The target is the bacterial molybdopterin synthase sulfur carrier subunit.

Target sequence: MRVTVHLPGLLRADADGAAHVPVEVDDDARLRGVLDALTRRYPGLDRRIRDDRGVLRRYVNVFVGEDECRGIGGLDAPVPDGADVRLLPSVAGG

Starting nanobody, numbered like the target sequentially from its first residue: QVQLQESGGGLVQAGGSLRLSCTYSGQTSSIAAIGWFRQAPGKERETVATIYLEFGPTQYADAVKGRFTISRDNAKDTVYLEMNSLKPEDTAVYYCASVSEGPGGYLEDNWGQGTQVTVSS

A model of the two together, with the target as the first chain:
């Protein structure tokens, strides 16, 4: 299935300036699989998004459509075919 | 540098309404999001609502969903928190805060001074 990842301006330098990154993943993939596909293409993004244990950084919010992922399973959140996945900063992430 | 100024707090009866304002100034093109937070006496500060200034959905804490609305007026550089059906449990100092892209790609938080909201029974 195809998913479009939308990057905020502060992450675009680590993706060669891209604002939108289409990724192809297995039809049963979860959000983790989408982020893995993104960071395979742009390895510099991984440490901006997840810590050394693969856990989403608290100052990074990831939206699947309108839903912030932590409310729908975190990195195990289901991702529909053709979904928009948005990486956005958290306000006052501490 | 971003500056934030809250206003609109006060004393209101349970079931009443208030609208808080957060006016932002300075390097406003760098602001990615603005949020409302609150801190009641003896409690940790908690997120109330978030609005993204470029794209992204609004977000609300479970305790305020259906009662509070965050909105933006781009012409006035102002974010609002419309609070309806207020409860004594909503009594707190309310703060607005922003997250901005700083030099070198670092995120930078800026805080307002807070405005007191008191809900009496």
């Amino acid at each position: 299935m195809r998913v479009t990842v939308h990057l905020p301006g502060l992450l675009r330098a680590d993706a060669d300036g891209a604002a939108h990154v289409p990724v192809e993943v297995d039809d049963d993939a979860r959000l983790r699989g989408v982020l893995d596909a993104l960071t395979r293409r742009y390895p510099g993004l991984d440490r901006r998004i997840r810590d050394d244990r693969g856990v989403l950084r608290r100052y990074v919010n990831v939206f699947v459509g309108e839903d912030e992922c932590r409310g729908i399973g975190g990195l195990d959140a289901p991702v529909p075919d053709g979904a928009d996945v948005r990486l956005l900063p958290s306000v006052a992430g501490g | 540098q971003v500056q934030l100024q809250e206003s609109g707090g006060g004393l209101v009866q349970a079931g009443g309404s208030l609208r808080l304002s957060c006016t932002y100034s300075g390097q406003t093109s760098s602001i990615a999001a603005i949020g409302w937070f609150r801190q009641a006496p003896g409690k940790e500060r908690e997120t109330v609502a978030t609005i993204y200034l470029e794209f992204g959905p609004t977000q609300y804490a479970d305790a305020v969903k259906g009662r509070f609305t965050i909105s933006r007026d781009n012409a006035k550089d102002t974010v609002y928190l419309e609070m309806n059906s207020l409860k004594p449990e909503d009594t707190a100092v309310y703060y607005c805060a922003s997250v901005s892209e700083g030099p070198g790609g670092y995120l930078e938080d800026n805080w307002g001074q807070g405005t007191q909201v008191t809900v009496s029974s």

All structures and binding outcomes below are computed by a model, and none has been measured.

## Step 1: D109L

So here's the deal with the D109L variant: it is predicted to bind the target much worse, and the edit is dropped. In the starting design, D109 in CDR3 uses its side chain to hydrogen-bond to the backbone of the target's A92, and it also rests against that residue. With leucine, the model finds no placement it trusts, so the new contacts are unknown. A likely reason is that leucine is nonpolar and cannot make the hydrogen bond.

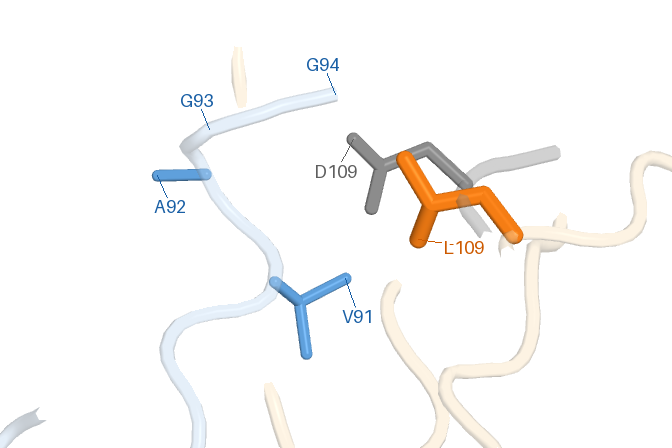
D109L in close-up, with the old side chain in gray, the new one in orange and the target's V91, A92, G93 and G94 in blue. Dashes in these pictures mark polar contacts in a single prediction; the text counts only contacts that most of the models share.

## Step 2: G35R + A97K

Outcome of G35R + A97K: the pair is predicted to strongly destabilize the complex with the target, and the running best stays the starting design. G35 in CDR1 and A97 in CDR3 are small residues that each make only slight contact with the target's V91. The model cannot settle on a pose once both are replaced. Two long, positively charged side chains probably suit the space beside a nonpolar valine poorly, though the step does not show which one does the harm.

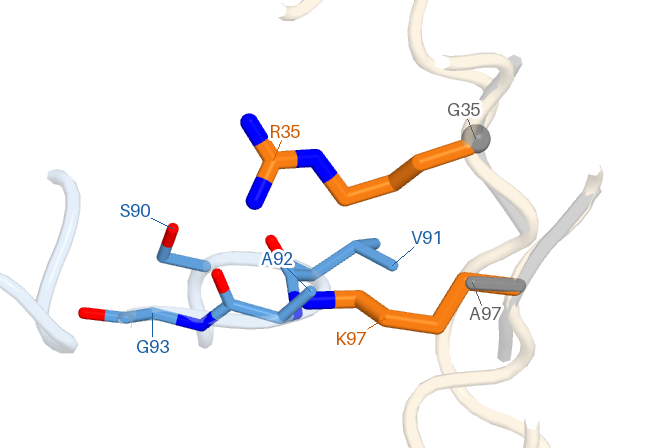
G35R + A97K laid onto the earlier design's pose, near the target's S90, V91, A92 and G93.

## Step 3: F55Y + P57A

For the F55Y + P57A variant, the interface with the target is predicted to bind far worse, so neither edit is kept. Both positions are in CDR2. F55 lies against the target's H6, R86 and L88, while P57 covers F63 and E66. The variant has no reliable modelled pose. Alanine offers less surface than proline, and tyrosine adds a polar hydroxyl to the phenylalanine ring; either change could contribute, and the two are not separated.

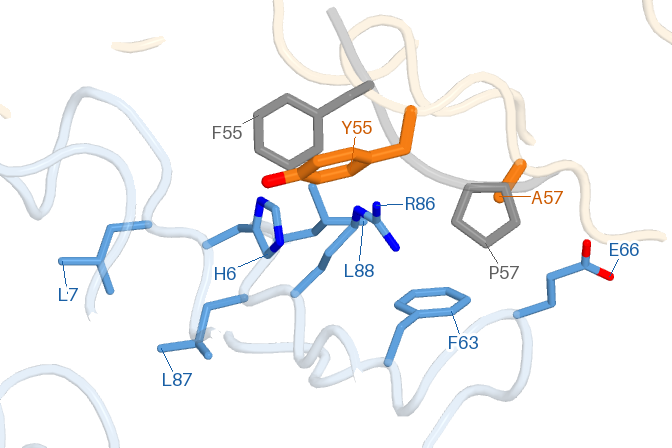
F55Y + P57A in close-up, with the target's H6, L7, F63, E66, R86, L87 and L88.

## Step 4: F55H + S98N + L107M

So here's the deal with the F55H + S98N + L107M variant: it is predicted to bind the target much worse, and the running best is unchanged. F55 has the CDR2 contacts described above. In CDR3, S98 lightly meets the target's V91, and L107 sits against L10, Y59 and P89. No dependable pose comes back for the triple variant. Histidine is more polar than phenylalanine, which may weaken the contact with L88, but the blame cannot be assigned among three edits.

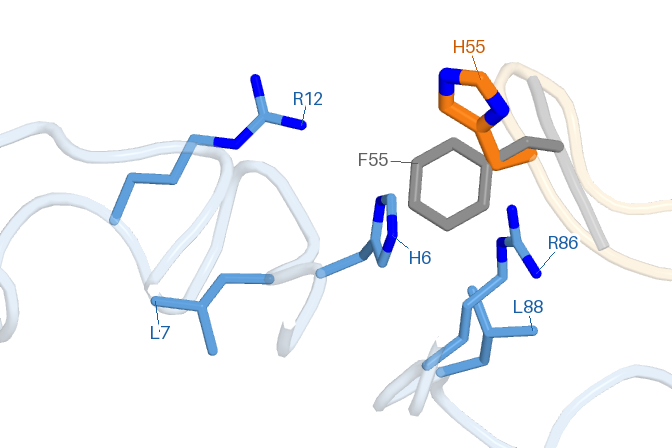
F55H in close-up, with the target's H6, L7, R12, R86 and L88.

## Step 5: I34V

Outcome of I34V: the edit is predicted to leave the complex with the target about unchanged, and it is not carried forward. I34 in CDR1 only grazes the target's V91, and V34 does the same. Both side chains are nonpolar and differ little in size, which fits the small effect.

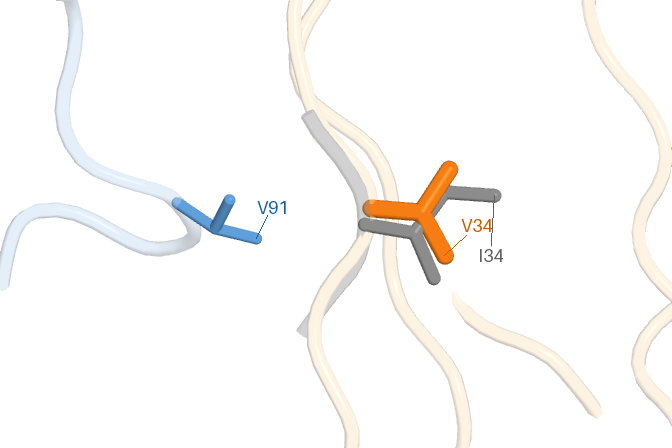
I34V in close-up, with the target's V91.

## Step 6: A33L

For the A33L variant, the interface with the target is predicted to bind far worse, and A33 stays. This CDR1 alanine has a light contact with the target's V91. Leucine leaves the model without a trustworthy pose. Since this is a single edit, the loss belongs to it, and the added bulk is the likeliest cause.

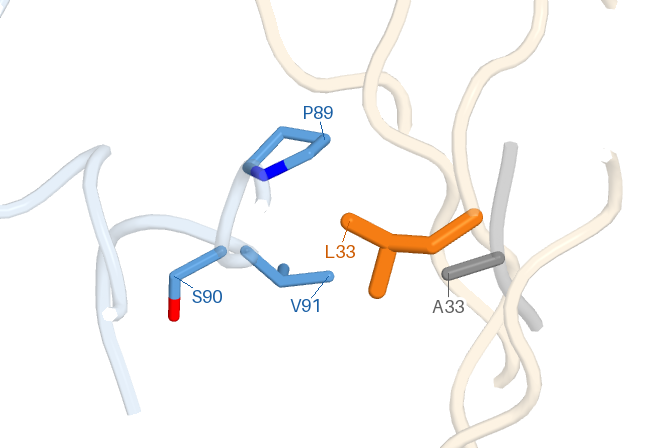
A33L in close-up, with the target's P89, S90 and V91.

## Step 7: A33G + P57L

So here's the deal with the A33G + P57L variant: it is predicted to bind the target much better, and both edits are carried forward in a new running best. G33 in CDR1 still touches V91 lightly, and L57 in CDR2 still covers F63 and E66. Elsewhere, T50 now rests on V91 and Q59 on E68. In exchange, E54 loses its salt bridge with the target's R12, F55 leaves H6, and Q59 leaves F63. Leucine's flexible, nonpolar side chain may suit F63, but the gain belongs to the pair.

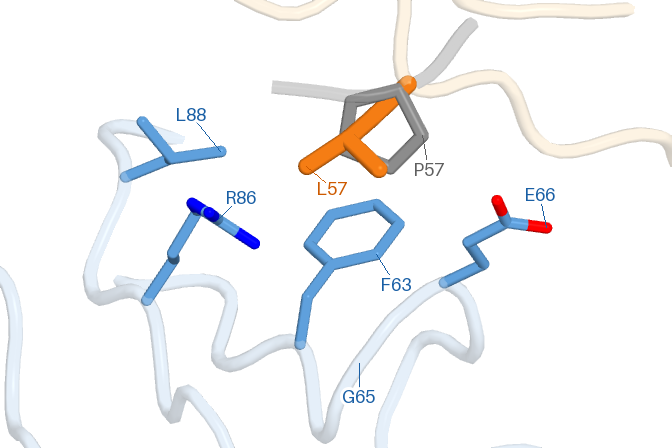
P57L in close-up, with the target's F63, G65, E66, R86 and L88.

## Step 8: V99I

Outcome of V99I: the edit is predicted to strongly destabilize the complex with the target, so V99 remains. In the running best, this CDR3 valine lies against the target's P89, S90 and V91. Isoleucine is modelled against the same three residues. The contacts therefore do not explain the loss; isoleucine's extra carbon may fit poorly, but that is only a guess.

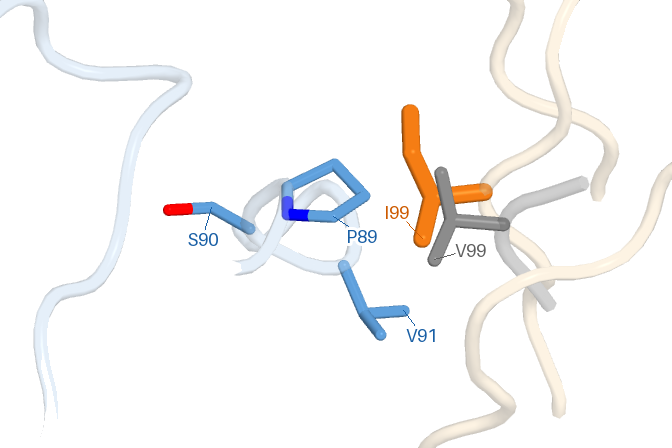
V99I in close-up, with the target's P89, S90 and V91.

## Step 9: I34V + G102L + D109N

For the I34V + G102L + D109N variant, the interface with the target is predicted to bind better, and all three edits enter the running best. V34 in CDR1 still grazes V91. Position 102 in CDR3 has no steady target contact before or after. N109 keeps both the side-chain hydrogen bond to the backbone of A92 and the contact with that residue, as a polar amide plausibly can. Q59 gains a hydrogen bond to the target's N61. That bond may help, but none of the three edits can be credited alone.

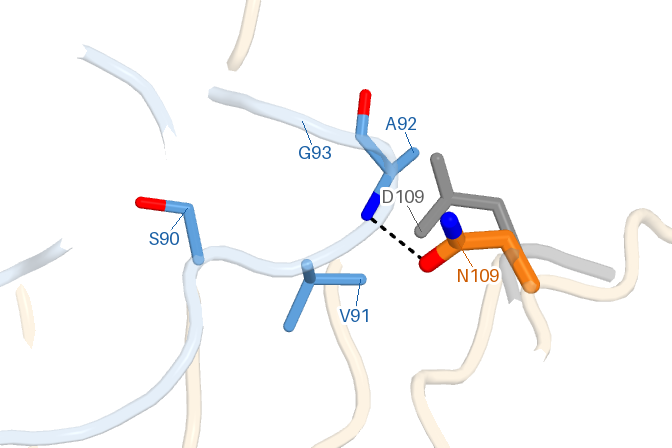
D109N in close-up, with the target's S90, V91, A92 and G93.

## Step 10: L57A + P103A + N109T

So here's the deal with the L57A + P103A + N109T variant: it is predicted to bind the target much worse, and the running best holds. A57 keeps F63 but loses E66. Position 103 in CDR3 has no steady target contact either way. T109 still meets A92 but no longer hydrogen-bonds to its backbone. Hydrogen bonds from Q59 to N61 and from E101 to the backbone of L10 also vanish, while A32 gains P89 and F55 gains L88. The lost polar contacts and alanine's smaller surface probably outweigh those gains, with the edits' shares unresolved.

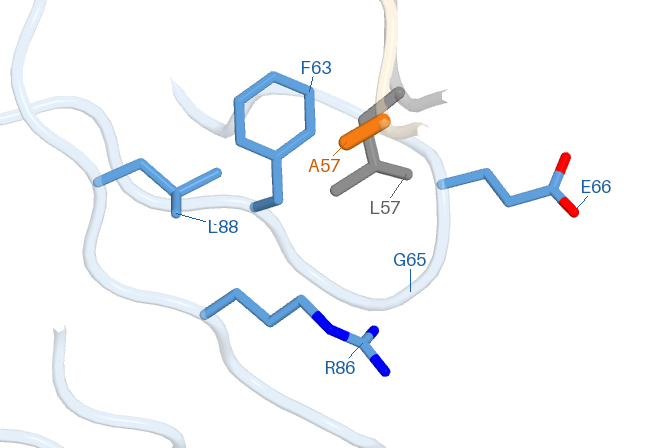
L57A in close-up, with the target's F63, G65, E66, R86 and L88.

## Step 11: G33L + F55K + L107F

Outcome of G33L + F55K + L107F: the combination is predicted to strongly destabilize the complex with the target, and none of it is kept. L33 moves onto P89. F55 had rested against R86, and K55 instead brings a second positive charge close to that arginine. F107 holds the same L10 and P89 contacts as leucine. T50 loses V91, N109 loses A92, and W111 shifts from A92 to V91. Repulsion between K55 and R86 is a plausible contributor, but not an isolated one.

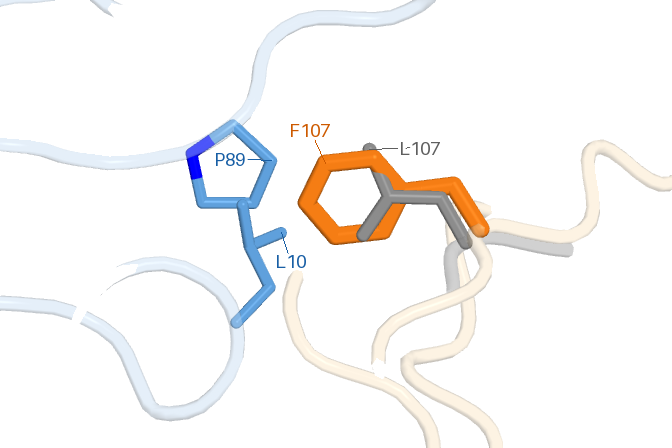
L107F in close-up, with the target's L10 and P89.

## Step 12: T50L

For the T50L variant, the interface with the target is predicted to bind worse, so threonine stays. T50 in CDR2 rests against the target's V91. L50 spreads into slight contacts with N61, S90 and V91, while V99 gains S90. Leucine is larger and lacks threonine's hydroxyl, so it may simply fit this spot less well.

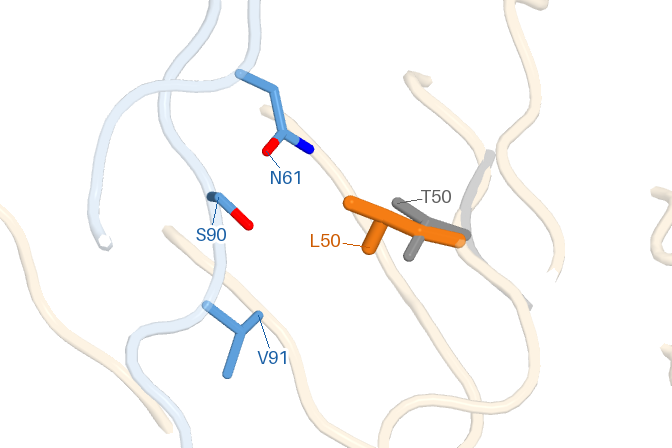
T50L in close-up, with the target's N61, S90 and V91.

## Step 13: T58D + L107I + N109R

So here's the deal with the T58D + L107I + N109R variant: it is predicted to bind the target worse, and the running best is retained. T58 in CDR2 lightly touches F63 and E66; D58 reaches only F63. I107 keeps L10 and P89. R109 gives up A92 and hydrogen-bonds to the backbone of V91 instead. Y52 gains V91, F55 gains L88 and E101 gains P89, but W111 leaves A92. Placing the negative D58 near the target's negative E66 may be unfavorable, though the three effects are not separated.

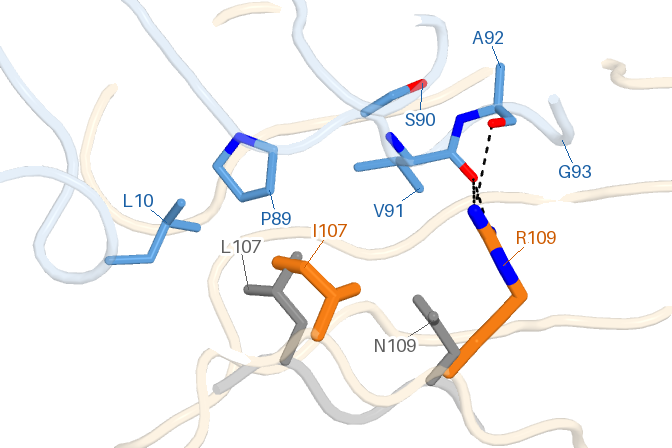
N109R + L107I in close-up, with the target's L10, P89, S90, V91, A92 and G93.

## Step 14: S98R

Outcome of S98R: the edit is predicted to strongly destabilize the complex with the target, and S98 is kept. This CDR3 serine has only a slight contact with the target's V91. Arginine yields no pose the model trusts. It is much larger than serine and charged, a poor match for a nonpolar valine.

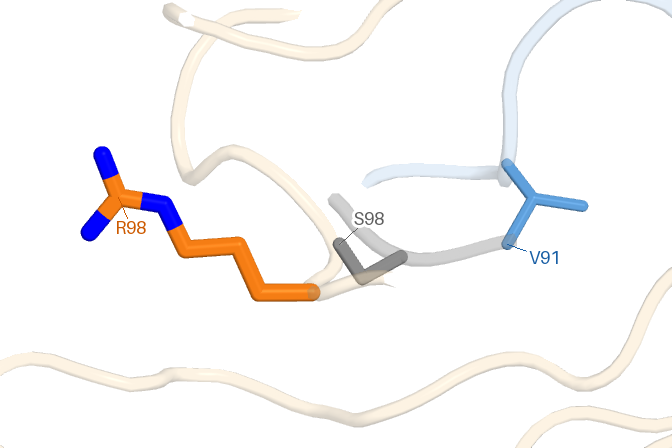
S98R in close-up, with the target's V91.

## Step 15: G33V + L57A + N109T

For the G33V + L57A + N109T variant, the interface with the target is predicted to bind far worse, and nothing is carried forward. V33 presses more firmly on V91. A57 keeps only a faint contact with F63, and T109 has no steady target contact at all. V99 also loses P89, and E101 loses its hydrogen bonds to the backbones of G9 and L10. The firmer V91 contact evidently does not compensate, though the edits' separate effects remain unknown.

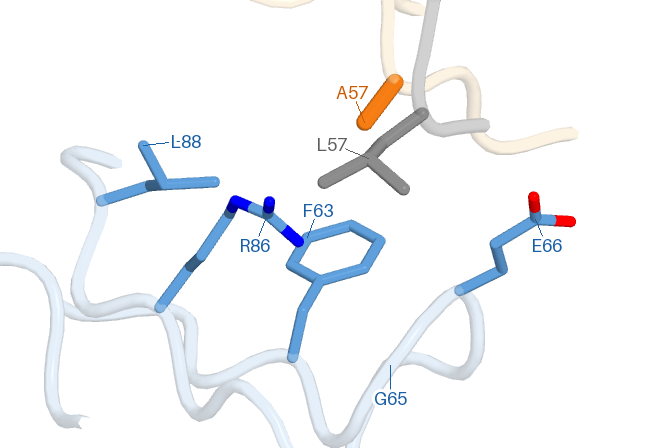
L57A, here alongside G33V and N109T, with the target's F63, G65, E66, R86 and L88.

## Step 16: T58L

So here's the deal with the T58L variant: it is predicted to bind the target about the same, and the running best keeps T58. Threonine and leucine both lightly touch F63 and E66. So slight a contact probably gives the side chain little influence here.

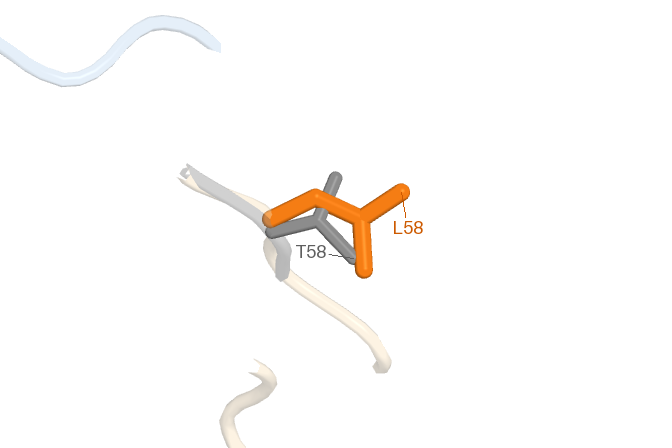
T58L in close-up, with no target residue near enough to be drawn.

## Step 17: G33S

Outcome of G33S: the edit is predicted to strongly destabilize the complex with the target, so G33 stays. S33 lightly touches P89 and S90 as well as V91. Around it, A32 gains P89, F55 gains L88 and V99 gains S90. However, T50 loses V91, and Y52 loses both its contact with P89 and its hydrogen bond to that residue's backbone. Even serine's small side chain may be enough to disturb this close-fitting region.

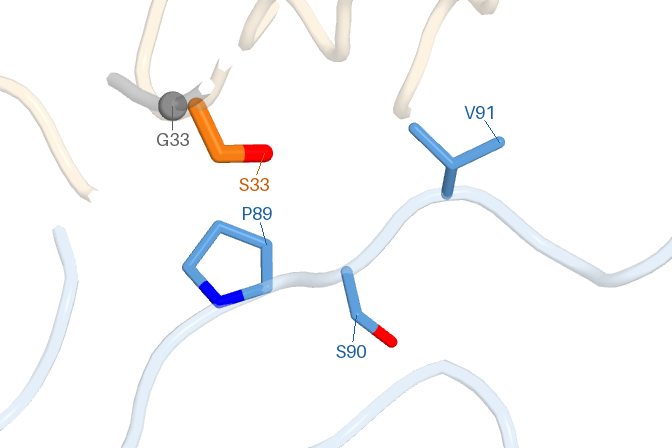
G33S in close-up, with the target's P89, S90 and V91.

## Step 18: F55E

For the F55E variant, the interface with the target is predicted to bind better, and the edit joins the running best. F55 rests against the target's R86, whereas E55 lies against L88. V99 also gains S90, and L107 gains Y59. A negative charge in the neighborhood of R86 is plausibly favorable, although the model shows no salt bridge between them.

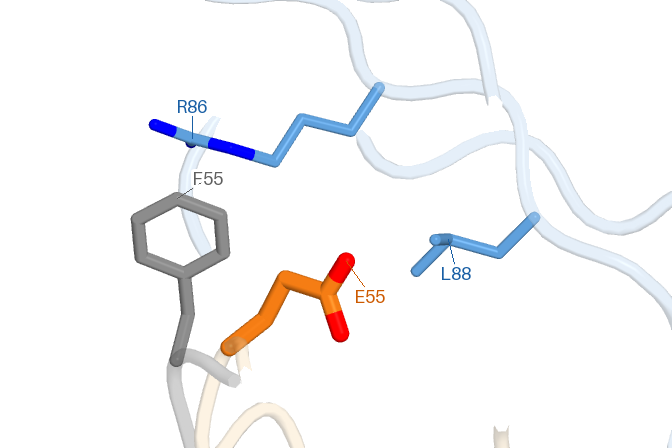
F55E in close-up, with the target's R86 and L88.

## Overall best design

The overall best is the step 18 design, which carries A33G, I34V, F55E, P57L, G102L and D109N. It is predicted to bind far better than the starting nanobody.

Final nanobody: QVQLQESGGGLVQAGGSLRLSCTYSGQTSSIAGVGWFRQAPGKERETVATIYLEEGLTQYADAVKGRFTISRDNAKDTVYLEMNSLKPEDTAVYYCASVSELPGGYLENNWGQGTQVTVSS

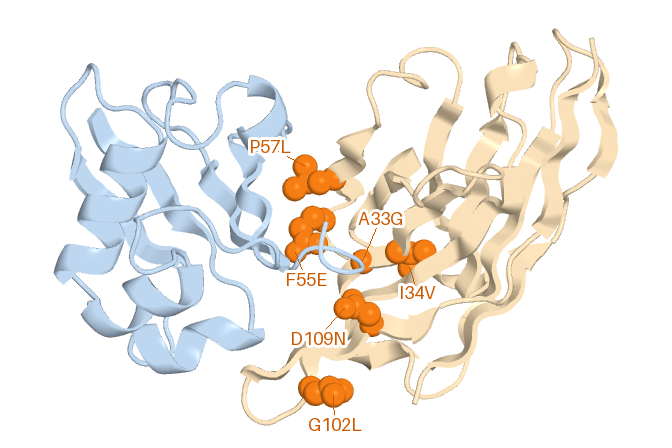
The whole final complex, with the target in pale blue, the binder in pale orange and the side chains that differ from the start as orange spheres.

## What this target wants from a binder

The predictions favor a compact, mostly nonpolar surface against the target's P89, V91 and A92, supported by a few well-placed polar groups. Position 33 needs glycine: serine does badly alone, leucine did badly alone in place of the original alanine, and valine fails in combination. Nearby, valine at 99 is favored over isoleucine, threonine at 50 over leucine, and serine at 98 over arginine.

Position 109 wants a side chain that hydrogen-bonds to the backbone of A92. Aspartate and asparagine both do so, while leucine fails alone and threonine and arginine appear only in losing combinations.

Toward F63 and E66, leucine at 57 looks best, and alanine there occurs only in losing sets. Near R86 and L88, glutamate at 55 beats phenylalanine, while lysine, histidine and tyrosine are doubtful because they were never tested alone. Leucine at 107 covers L10 and P89, and its replacements share the same doubt. Y52 contributes contacts to N61, F63, L88 and P89 but was never varied.

Positions 34 and 58 tolerate a modest nonpolar swap. The main things to avoid are added bulk or positive charge beside V91, and the loss of the hydrogen bond to A92.